Interviewer: The target is a core-binding (CB) domain-containing protein from Gammaproteobacteria.

Target sequence: MVESEFEYIEFLVQGGLQNNSAYSYGRYLEAVSRHLDINLNRSTVASDRQVREILARLSETNLAERYKNNCGTALRAYLRFLGQEQSEFRYPEEISNPGNFVEGAIKQITVNSYERDRKARNKAIEIHGLNCFVCTMNFEKIYGEIGIGFIHVHHLIPLHTIDNTYQVNPEKDLVPICPNCHAMLHRSNKPPTIEQLKDAMRKQKSI

Starting antibody Fv, each chain numbered sequentially: VH: QVQLQESGPGLVKPSETLSLTCTVSGSSLSKWEAHWVRQPPGKGLEGLGVILTTVFFFYNSALMSRVTISKDNSKSQVSLKMSSLTAADTAVYYCAREDSPPDEWVWGQGTTVTVSS VL: DIQMTQSPSSLSASLGDRVTISCSASQGDLEELNWYQQKPDGTVKLLIYYTSNEASGVPSRFSGSGSGTDYTLTISSLQPEDIATYYCQQTMNPPITFGGGTKLEIK

Modelled complex:
Amino acid sequence: MVESEFEYIEFLVQGGLQNNSAYSYGRYLEAVSRHLDINLNRSTVASDRQVREILARLSETNLAERYKNNCGTALRAYLRFLGQEQSEFRYPEEISNPGNFVEGAIKQITVNSYERDRKARNKAIEIHGLNCFVCTMNFEKIYGEIGIGFIHVHHLIPLHTIDNTYQVNPEKDLVPICPNCHAMLHRSNKPPTIEQLKDAMRKQKSI
Amino acid sequence: QVQLQESGPGLVKPSETLSLTCTVSGSSLSKWEAHWVRQPPGKGLEGLGVILTTVFFFYNSALMSRVTISKDNSKSQVSLKMSSLTAADTAVYYCAREDSPPDEWVWGQGTTVTVSS
Amino acid sequence: DIQMTQSPSSLSASLGDRVTISCSASQGDLEELNWYQQKPDGTVKLLIYYTSNEASGVPSRFSGSGSGTDYTLTISSLQPEDIATYYCQQTMNPPITFGGGTKLEIK
């Protein structure tokens, strides 16, 4: 049995695969399940290791190599499908460089910026505290010991609007933001202001 | 016991739209693939398409612009619509269901469609 | 598109004969090939699925084999009720395609 096979096929089509090709991927998953007499689901296809073990069992069969390769391609795509909820979740991590998503693209430059930003961050936390500027949550109060000292810092001035010589002022340029509110500020290419996000929350509470 | 029954107009004029209905009894329609297949007189079987849940797949790319397949679970019906009919579309039209495991393929009896002026 | 070529296109055999029908794919290693029986009245039934598995209620005289591009349906001892046209079908790579059919008659 293949769990969520129709949803998997739809995931492939939404990701840009042609409908007929996506249908074939579903057929190859059924083939893996049938030839190995296993159920394919979140518990049996949870890691690259489990996928390699399944494919090793398949390699021991007398089936044609192209057929087995296609089964492998479908099974790796199924692992991505089952893990999409985890991979689509944006970690509420600190963004040291202003703008959108920066992590893997500018690693060396980011490291140098992190050292300057770390001093500015620490100063901003010393000045403003650890409560989120939008929703006021405090991680230590909610999560106890694991939440001690945890907060993100958000840059109020878009860095693309200032020159290379501008020095960050921790008191007026940086504010503490929880990961949830930080993610909301970065949902679009035109982020709301802190006050706009607060207003949205107030309007929702009045309903 | 699962049974499939096709119904349709029998005789249709060229350039019109064919509407066929497959009624399913003995099981829920929502959990299987529903196929449409046709057979022109004296010729072999030709797949038209399949519908899963809401996603519809063409088996015959030459017919892609003229064929629509849909499901109505509340009526236990699968529908085929084919526009711009010609005499070449004269055939027996079958609906079929594929269950998982696929050893439960069930075909309808077929309905004859004649496209003639 | 994968074209399925059946041979022979028609066949006459005697009761009790072993009958073999071939199906060849234009490309690919399919491994999943179905065989259907269409009776003279037009009713269609699945005989073999996944190359070699007998469908429910199918007599044991029907068997399937093959791999890659070449597949075979065998009737080990022909019976009167086996008068039909037989079709192969590939389902792995849409468009799903059928063979041209083999019309089986009894002498």

Designer: Every structure and outcome here is a computed view of the interface, with nothing measured in a lab.

Interviewer: Heavy F57 rests against the target's N19 and Y23. Does F to Y at position 57 reduce predicted affinity?

Designer: No, it leaves it about as is. Tyrosine only grazes N19, so the ring's contact with Y23 seems dispensable. The starting design remains the template, the best so far, on which each variant is built.

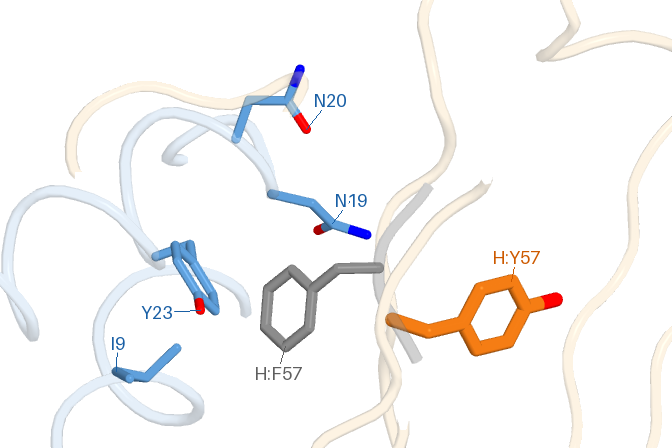
Heavy F to Y at position 57 near target N19 and Y23, with the old side chain gray, the new one orange and target residues blue. These views use one predicted model apiece and draw its polar contacts as dashes; the text goes by what most predictions agree on, which may be fewer bonds.

Interviewer: Heavy S100 just brushes target M1. Does S to R at position 100 hold the target more firmly than the template?

Designer: Yes, far more firmly in the prediction. Arginine forms salt bridges with target E5 and E30, hydrogen-bonds to Y23 and lies against F6 and R27. Reaching two acids that serine cannot probably outweighs the repulsion from R27. This becomes the template.

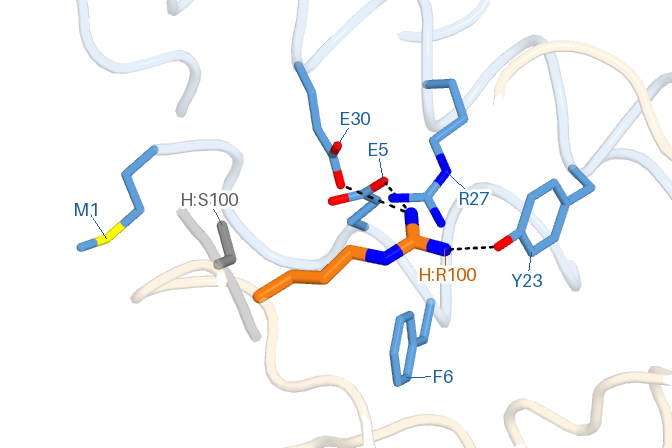
Heavy S to R at position 100, with target E5, F6, Y23, R27 and E30.

Interviewer: Heavy F58 skims target N20. What happens with F to S at position 58?

Designer: Predicted binding is roughly unchanged. Serine skims N20 too, and light E32 gains a hydrogen bond to target Y67. The ring apparently contributes little. The template stays.

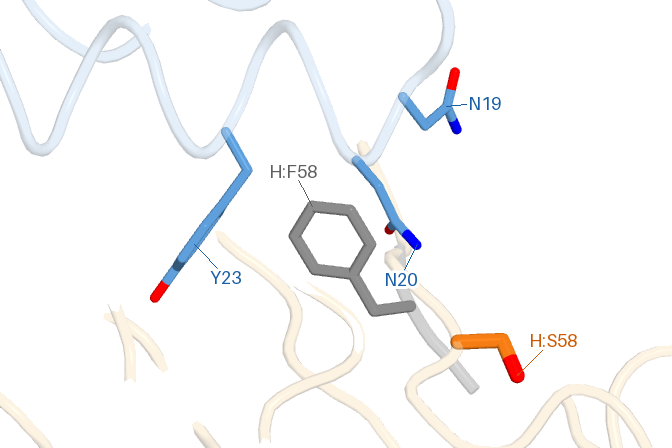
Heavy F to S at position 58, near target N19, N20 and Y23.

Interviewer: Next come heavy E to F at position 33, light E to D at position 31 and light M to L at position 92. Heavy E33 bonds to target Y23 and R27, light E31 touches L63 and Y67, and light M92 meets S24, R27, Y28 and Y67. Is the combination likely to be harmful?

Designer: Yes, it is predicted to be very harmful, and is dropped. Light L92 keeps methionine's contacts, and light D31 bonds to target R34, H35 and Y67. Heavy F33 touches F6 and Y23 but cannot make the hydrogen bond or the R27 salt bridge. That loss is a plausible cause, though no edit is isolated.

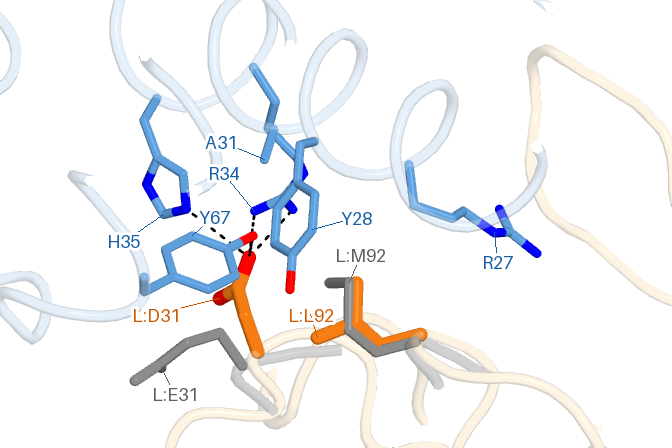
Light M to L at position 92 and E to D at position 31, with target R27, Y28, R34, H35 and Y67, the old binder overlaid on the new pose.

Interviewer: Back at heavy F58, on the fringe of target N20, assess whether R in place of F damages binding.

Designer: It doesn't; modelled binding is stable. Arginine hardly reaches N20 either. Aromatic, small and charged side chains fare alike, suggesting a peripheral position. The template keeps F58.

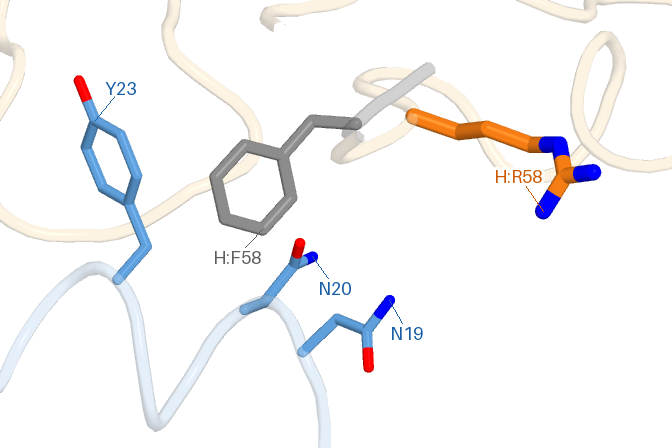
Heavy F to R at position 58, near target N19, N20 and Y23.

Interviewer: Take heavy K to N at position 31, E to F at position 33 and L to Y at position 52. K31 grazes target F6, E33 holds Y23 and R27, and L52 sits against F6, I9 and Y23. How does this variant compare?

Designer: It is predicted to bind more weakly and is set aside. All three new residues touch target F6, and heavy Y52 hydrogen-bonds to E10. However, target R27 loses its salt bridges to both heavy E33 and E98, which may cost more than the new contacts return.

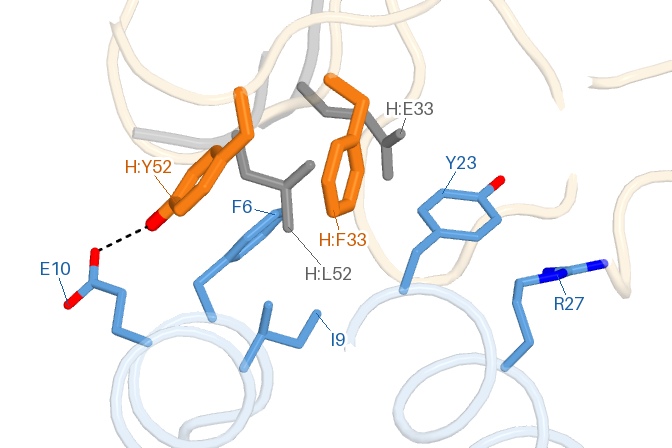
Heavy E to F at position 33 and L to Y at position 52, with target F6, I9, E10, Y23 and R27.

Interviewer: Light N93 makes glancing contact with target S24 and Y28. Does N to Q at position 93 reduce affinity?

Designer: No, computed affinity stays about level. The longer amide hydrogen-bonds to Y28, perhaps merely replacing a bond to water. The edit is not kept.

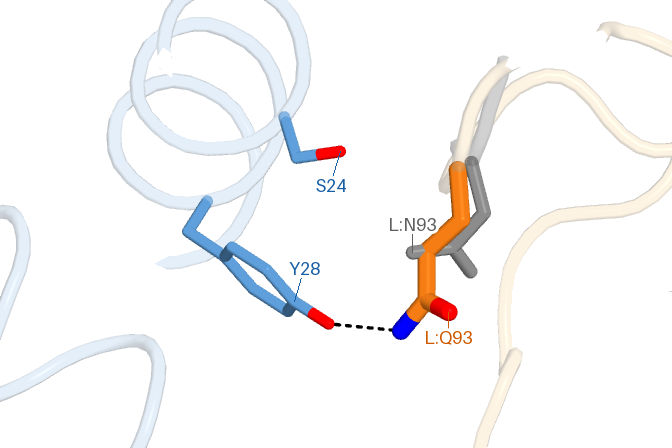
Light N to Q at position 93, with target S24 and Y28.

Interviewer: Light D29 touches target A64 and forms a salt bridge with R66. Is the target held more firmly with D to W at position 29?

Designer: No, about as firmly in the prediction. Tryptophan leans against R66, and that contact may offset the lost charge pair. D29 stays.

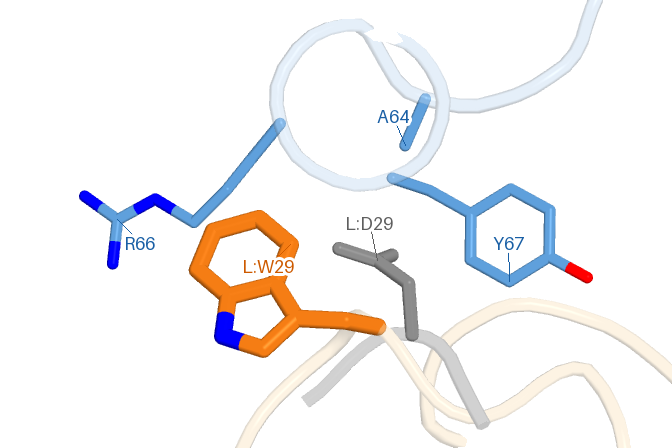
Light D to W at position 29, with target A64, R66 and Y67.

Interviewer: What happens with heavy E to P at position 33, heavy F to N at position 56 and light P to G at position 94? Heavy E33 engages target Y23 and R27, heavy F56 brushes N19, and light P94 rests on N20 and Y23.

Designer: Predicted binding gets weaker, so the template stands. Heavy P33 touches only target F6, while heavy N56 and light G94 make backbone hydrogen bonds to N19 and S24. Target Y23 loses two close neighbors and R27 a salt bridge. Removing heavy E33 again accompanies a decline, though always alongside other edits.

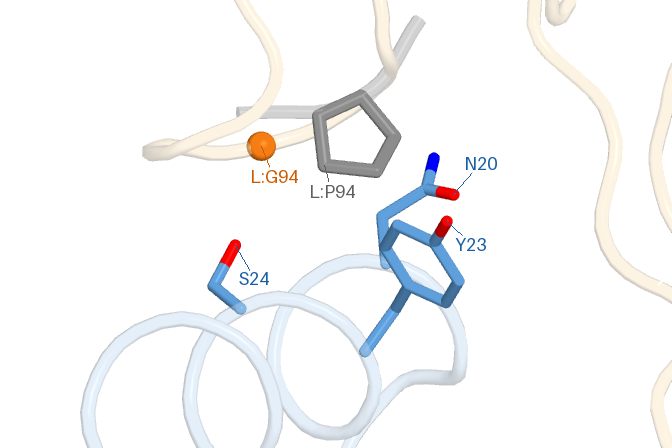
Light P to G at position 94, with target N20, Y23 and S24.

Interviewer: Light M92 lies against target R27, Y28 and Y67, with a backbone hydrogen bond to S24. Is M to K at position 92 likely to be harmful?

Designer: Yes, the predicted loss is large. Lysine keeps the S24 bond and hydrogen-bonds to Y28, but leaves R27 and Y67. A positive charge probably sits poorly beside R27, where an uncharged chain can nestle. The edit is discarded.

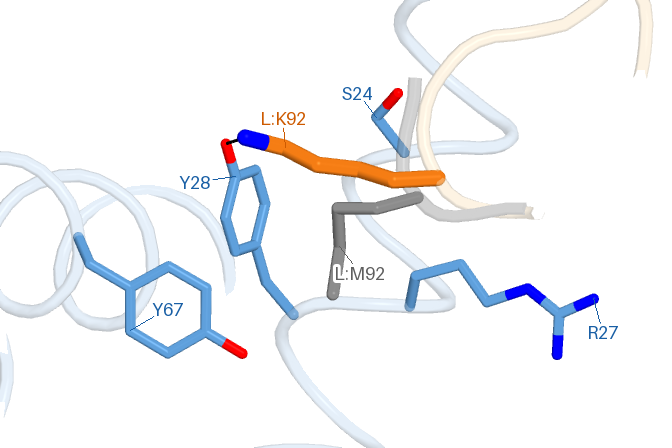
Light M to K at position 92, with target S24, R27, Y28 and Y67.

Interviewer: Consider light E to F at position 32, M to L at position 92 and P to L at position 94. E32 sits near the like-charged target E30, M92 meets S24, R27, Y28 and Y67, and P94 meets N20 and Y23. Do these edits damage binding?

Designer: They don't; predicted binding improves, making this the template. Light F32 covers target R27, E30 and A31. L92 keeps all but the Y67 contact, and L94 retains proline's partners while adding a backbone hydrogen bond to N20. Trading repulsion for a snug ring may help, but the credit belongs to the set.

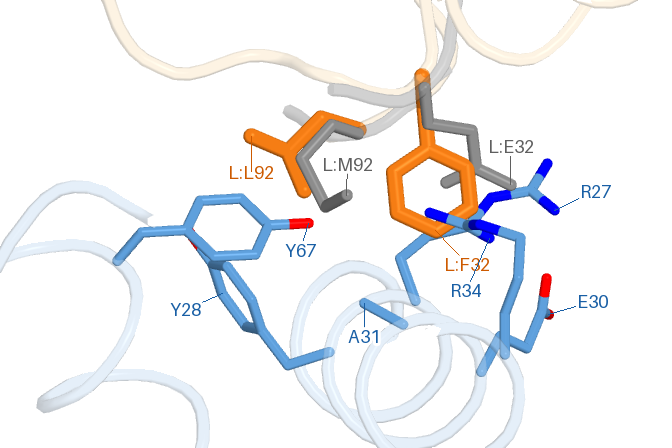
Light M to L at position 92 and E to F at position 32, with target R27, Y28, E30, A31 and Y67.

Interviewer: Light T91 makes a backbone hydrogen bond with target R27. Describe how the variant with T to D at position 91 binds.

Designer: More weakly than the template, by prediction, so T91 stays. Aspartate keeps that bond and adds a salt bridge to R27 and a hydrogen bond to Y23, yet the pose shifts. The contacts don't explain the decline; possibly the charge fits only by disturbing the rest.

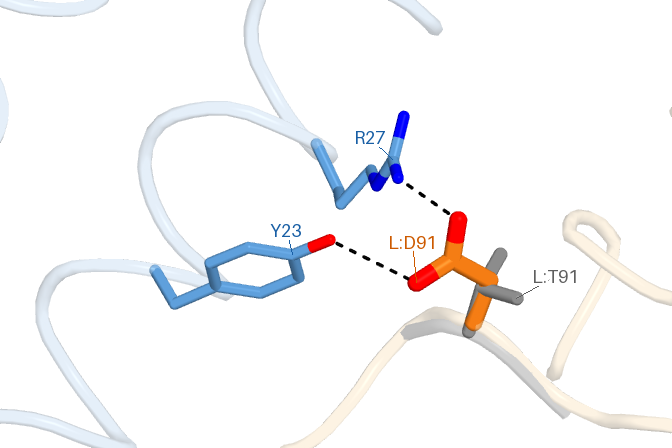
Light T to D at position 91, with target Y23 and R27.

Interviewer: Now combine light T to D at position 91 with light E to D at position 31 and heavy T to G at position 53. Besides that R27 bond, the template has light E31 bonding to target H35 and Y67, and heavy T53 touching F6. Does affinity drop?

Designer: Yes, predicted affinity falls, and nothing is kept. Light D31 adds a salt bridge to target R34, and D91 again bonds to Y23 and R27. Heavy G53 scarcely reaches F6, and heavy K31 loses F6 and E7. Since D91 is unfavorable alone, it could account for the result.

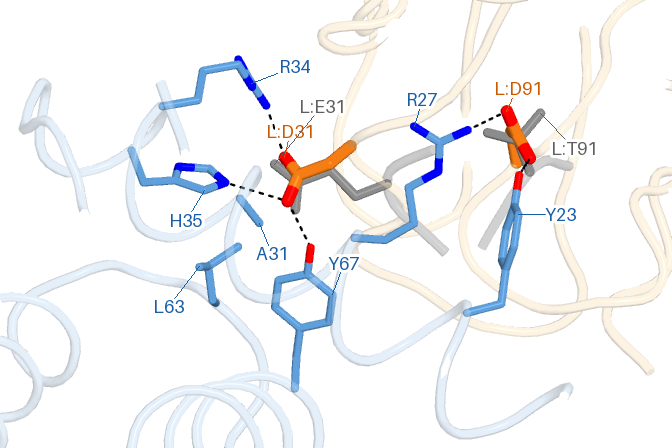
Light E to D at position 31 and T to D at position 91, with target Y23, R27, R34, H35 and Y67.

Interviewer: Light F32 covers target R27, E30 and A31. Does F to D at position 32 give a firmer hold?

Designer: No, the modelled hold is less firm. Aspartate trades all three contacts for a salt bridge with R34, suggesting this spot prefers a broad ring to an acid. F32 stays.

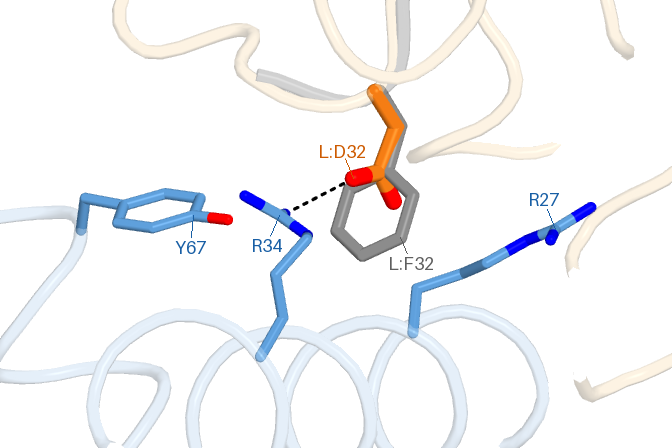
Light F to D at position 32, with target R27, R34 and Y67, the old binder overlaid on the new pose.

Interviewer: Light L92 touches target R27 and Y28, and its backbone bonds to S24. What happens with L to P at position 92?

Designer: Predicted binding gets much weaker, so L92 stays. Only the R27 contact survives, and neighboring light T91 loses its own bond to R27. Proline has no backbone NH and restricts the chain, so it probably distorts this loop.

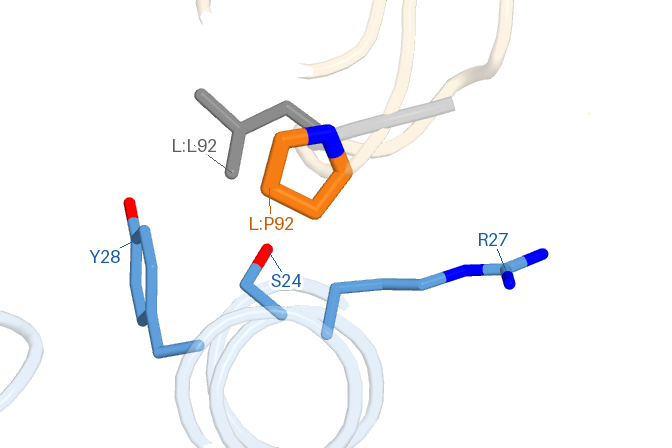
Light L to P at position 92, with target S24, R27 and Y28, the old binder overlaid on the new pose.

Interviewer: Take heavy R to S at position 100, light F to Y at position 32 and light Y to R at position 50. Heavy R100 bridges target E5 and E30, light F32 covers R27, E30 and A31, and light Y50 touches R34. Is this likely to be harmful?

Designer: No, it is predicted to be about neutral, and the template stays. Heavy S100 loses both salt bridges, and light R50 meets target R34 despite their like charges. Light Y32 hydrogen-bonds to R34 and the backbone of R27 and A31. Those bonds might compensate, but the contacts don't settle why arginine's earlier advantage isn't missed.

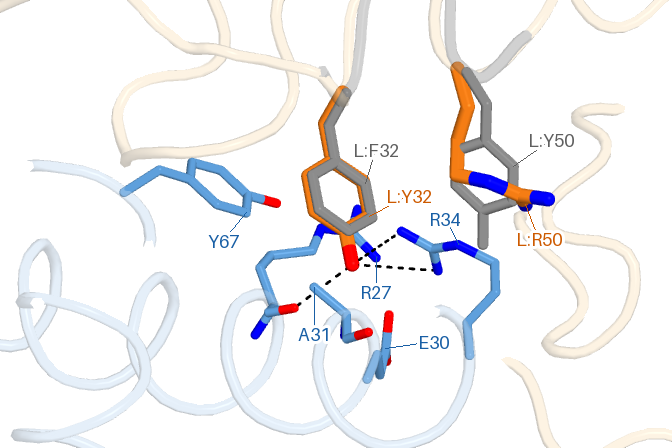
Light F to Y at position 32 and Y to R at position 50, with target R27, E30, A31 and R34, the old binder overlaid on the new pose.

Interviewer: Heavy K31 touches target F6 and forms a salt bridge with E7. Assess whether K to N at position 31 damages binding.

Designer: It doesn't; computed binding is stable. Asparagine keeps F6 and loses E7, so that salt bridge seems to add little. The template is unchanged.

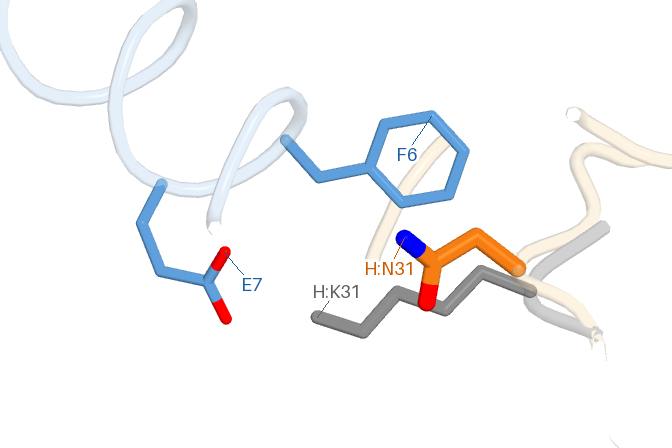
Heavy K to N at position 31, with target F6 and E7.

Interviewer: Which design is best overall?

Designer: The one carrying heavy R100 and light F32, L92 and L94. It is predicted to bind far better than the start, with a confidently modelled interface.

Its sequence is: VH: QVQLQESGPGLVKPSETLSLTCTVSGSSLSKWEAHWVRQPPGKGLEGLGVILTTVFFFYNSALMSRVTISKDNSKSQVSLKMSSLTAADTAVYYCAREDRPPDEWVWGQGTTVTVSS VL: DIQMTQSPSSLSASLGDRVTISCSASQGDLEFLNWYQQKPDGTVKLLIYYTSNEASGVPSRFSGSGSGTDYTLTISSLQPEDIATYYCQQTLNLPITFGGGTKLEIK

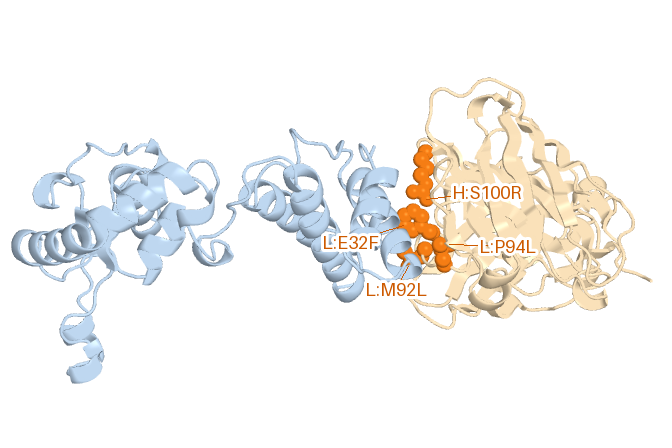
The whole final complex, with the target pale blue, the binder pale orange and side chains that differ from the start as orange spheres.

Interviewer: What does this target want from a binder?

Designer: The predictions favor a grip centered on the target helix bearing Y23 and R27. Heavy E33 and E98 supply acids for R27, while heavy L52 covers the greasy F6 and I9. Arginine at heavy 100, reaching target E5 and E30, is the clearest single gain, although one combination manages without it.

On the light chain, they favor an aromatic ring at 32 and methionine or leucine at 92, against target R27 and Y28, with the backbone bond to S24 intact. Leucine at 94 fits beside N20 and Y23. Heavy 31, 57 and 58 and light 29 and 93 tolerate the edits tried.

They disfavor lysine or proline at light 92, aspartate at light 32 or 91, and combinations that remove heavy E33. An extra salt bridge is no predicted gain when it comes with lost packing or a shifted pose.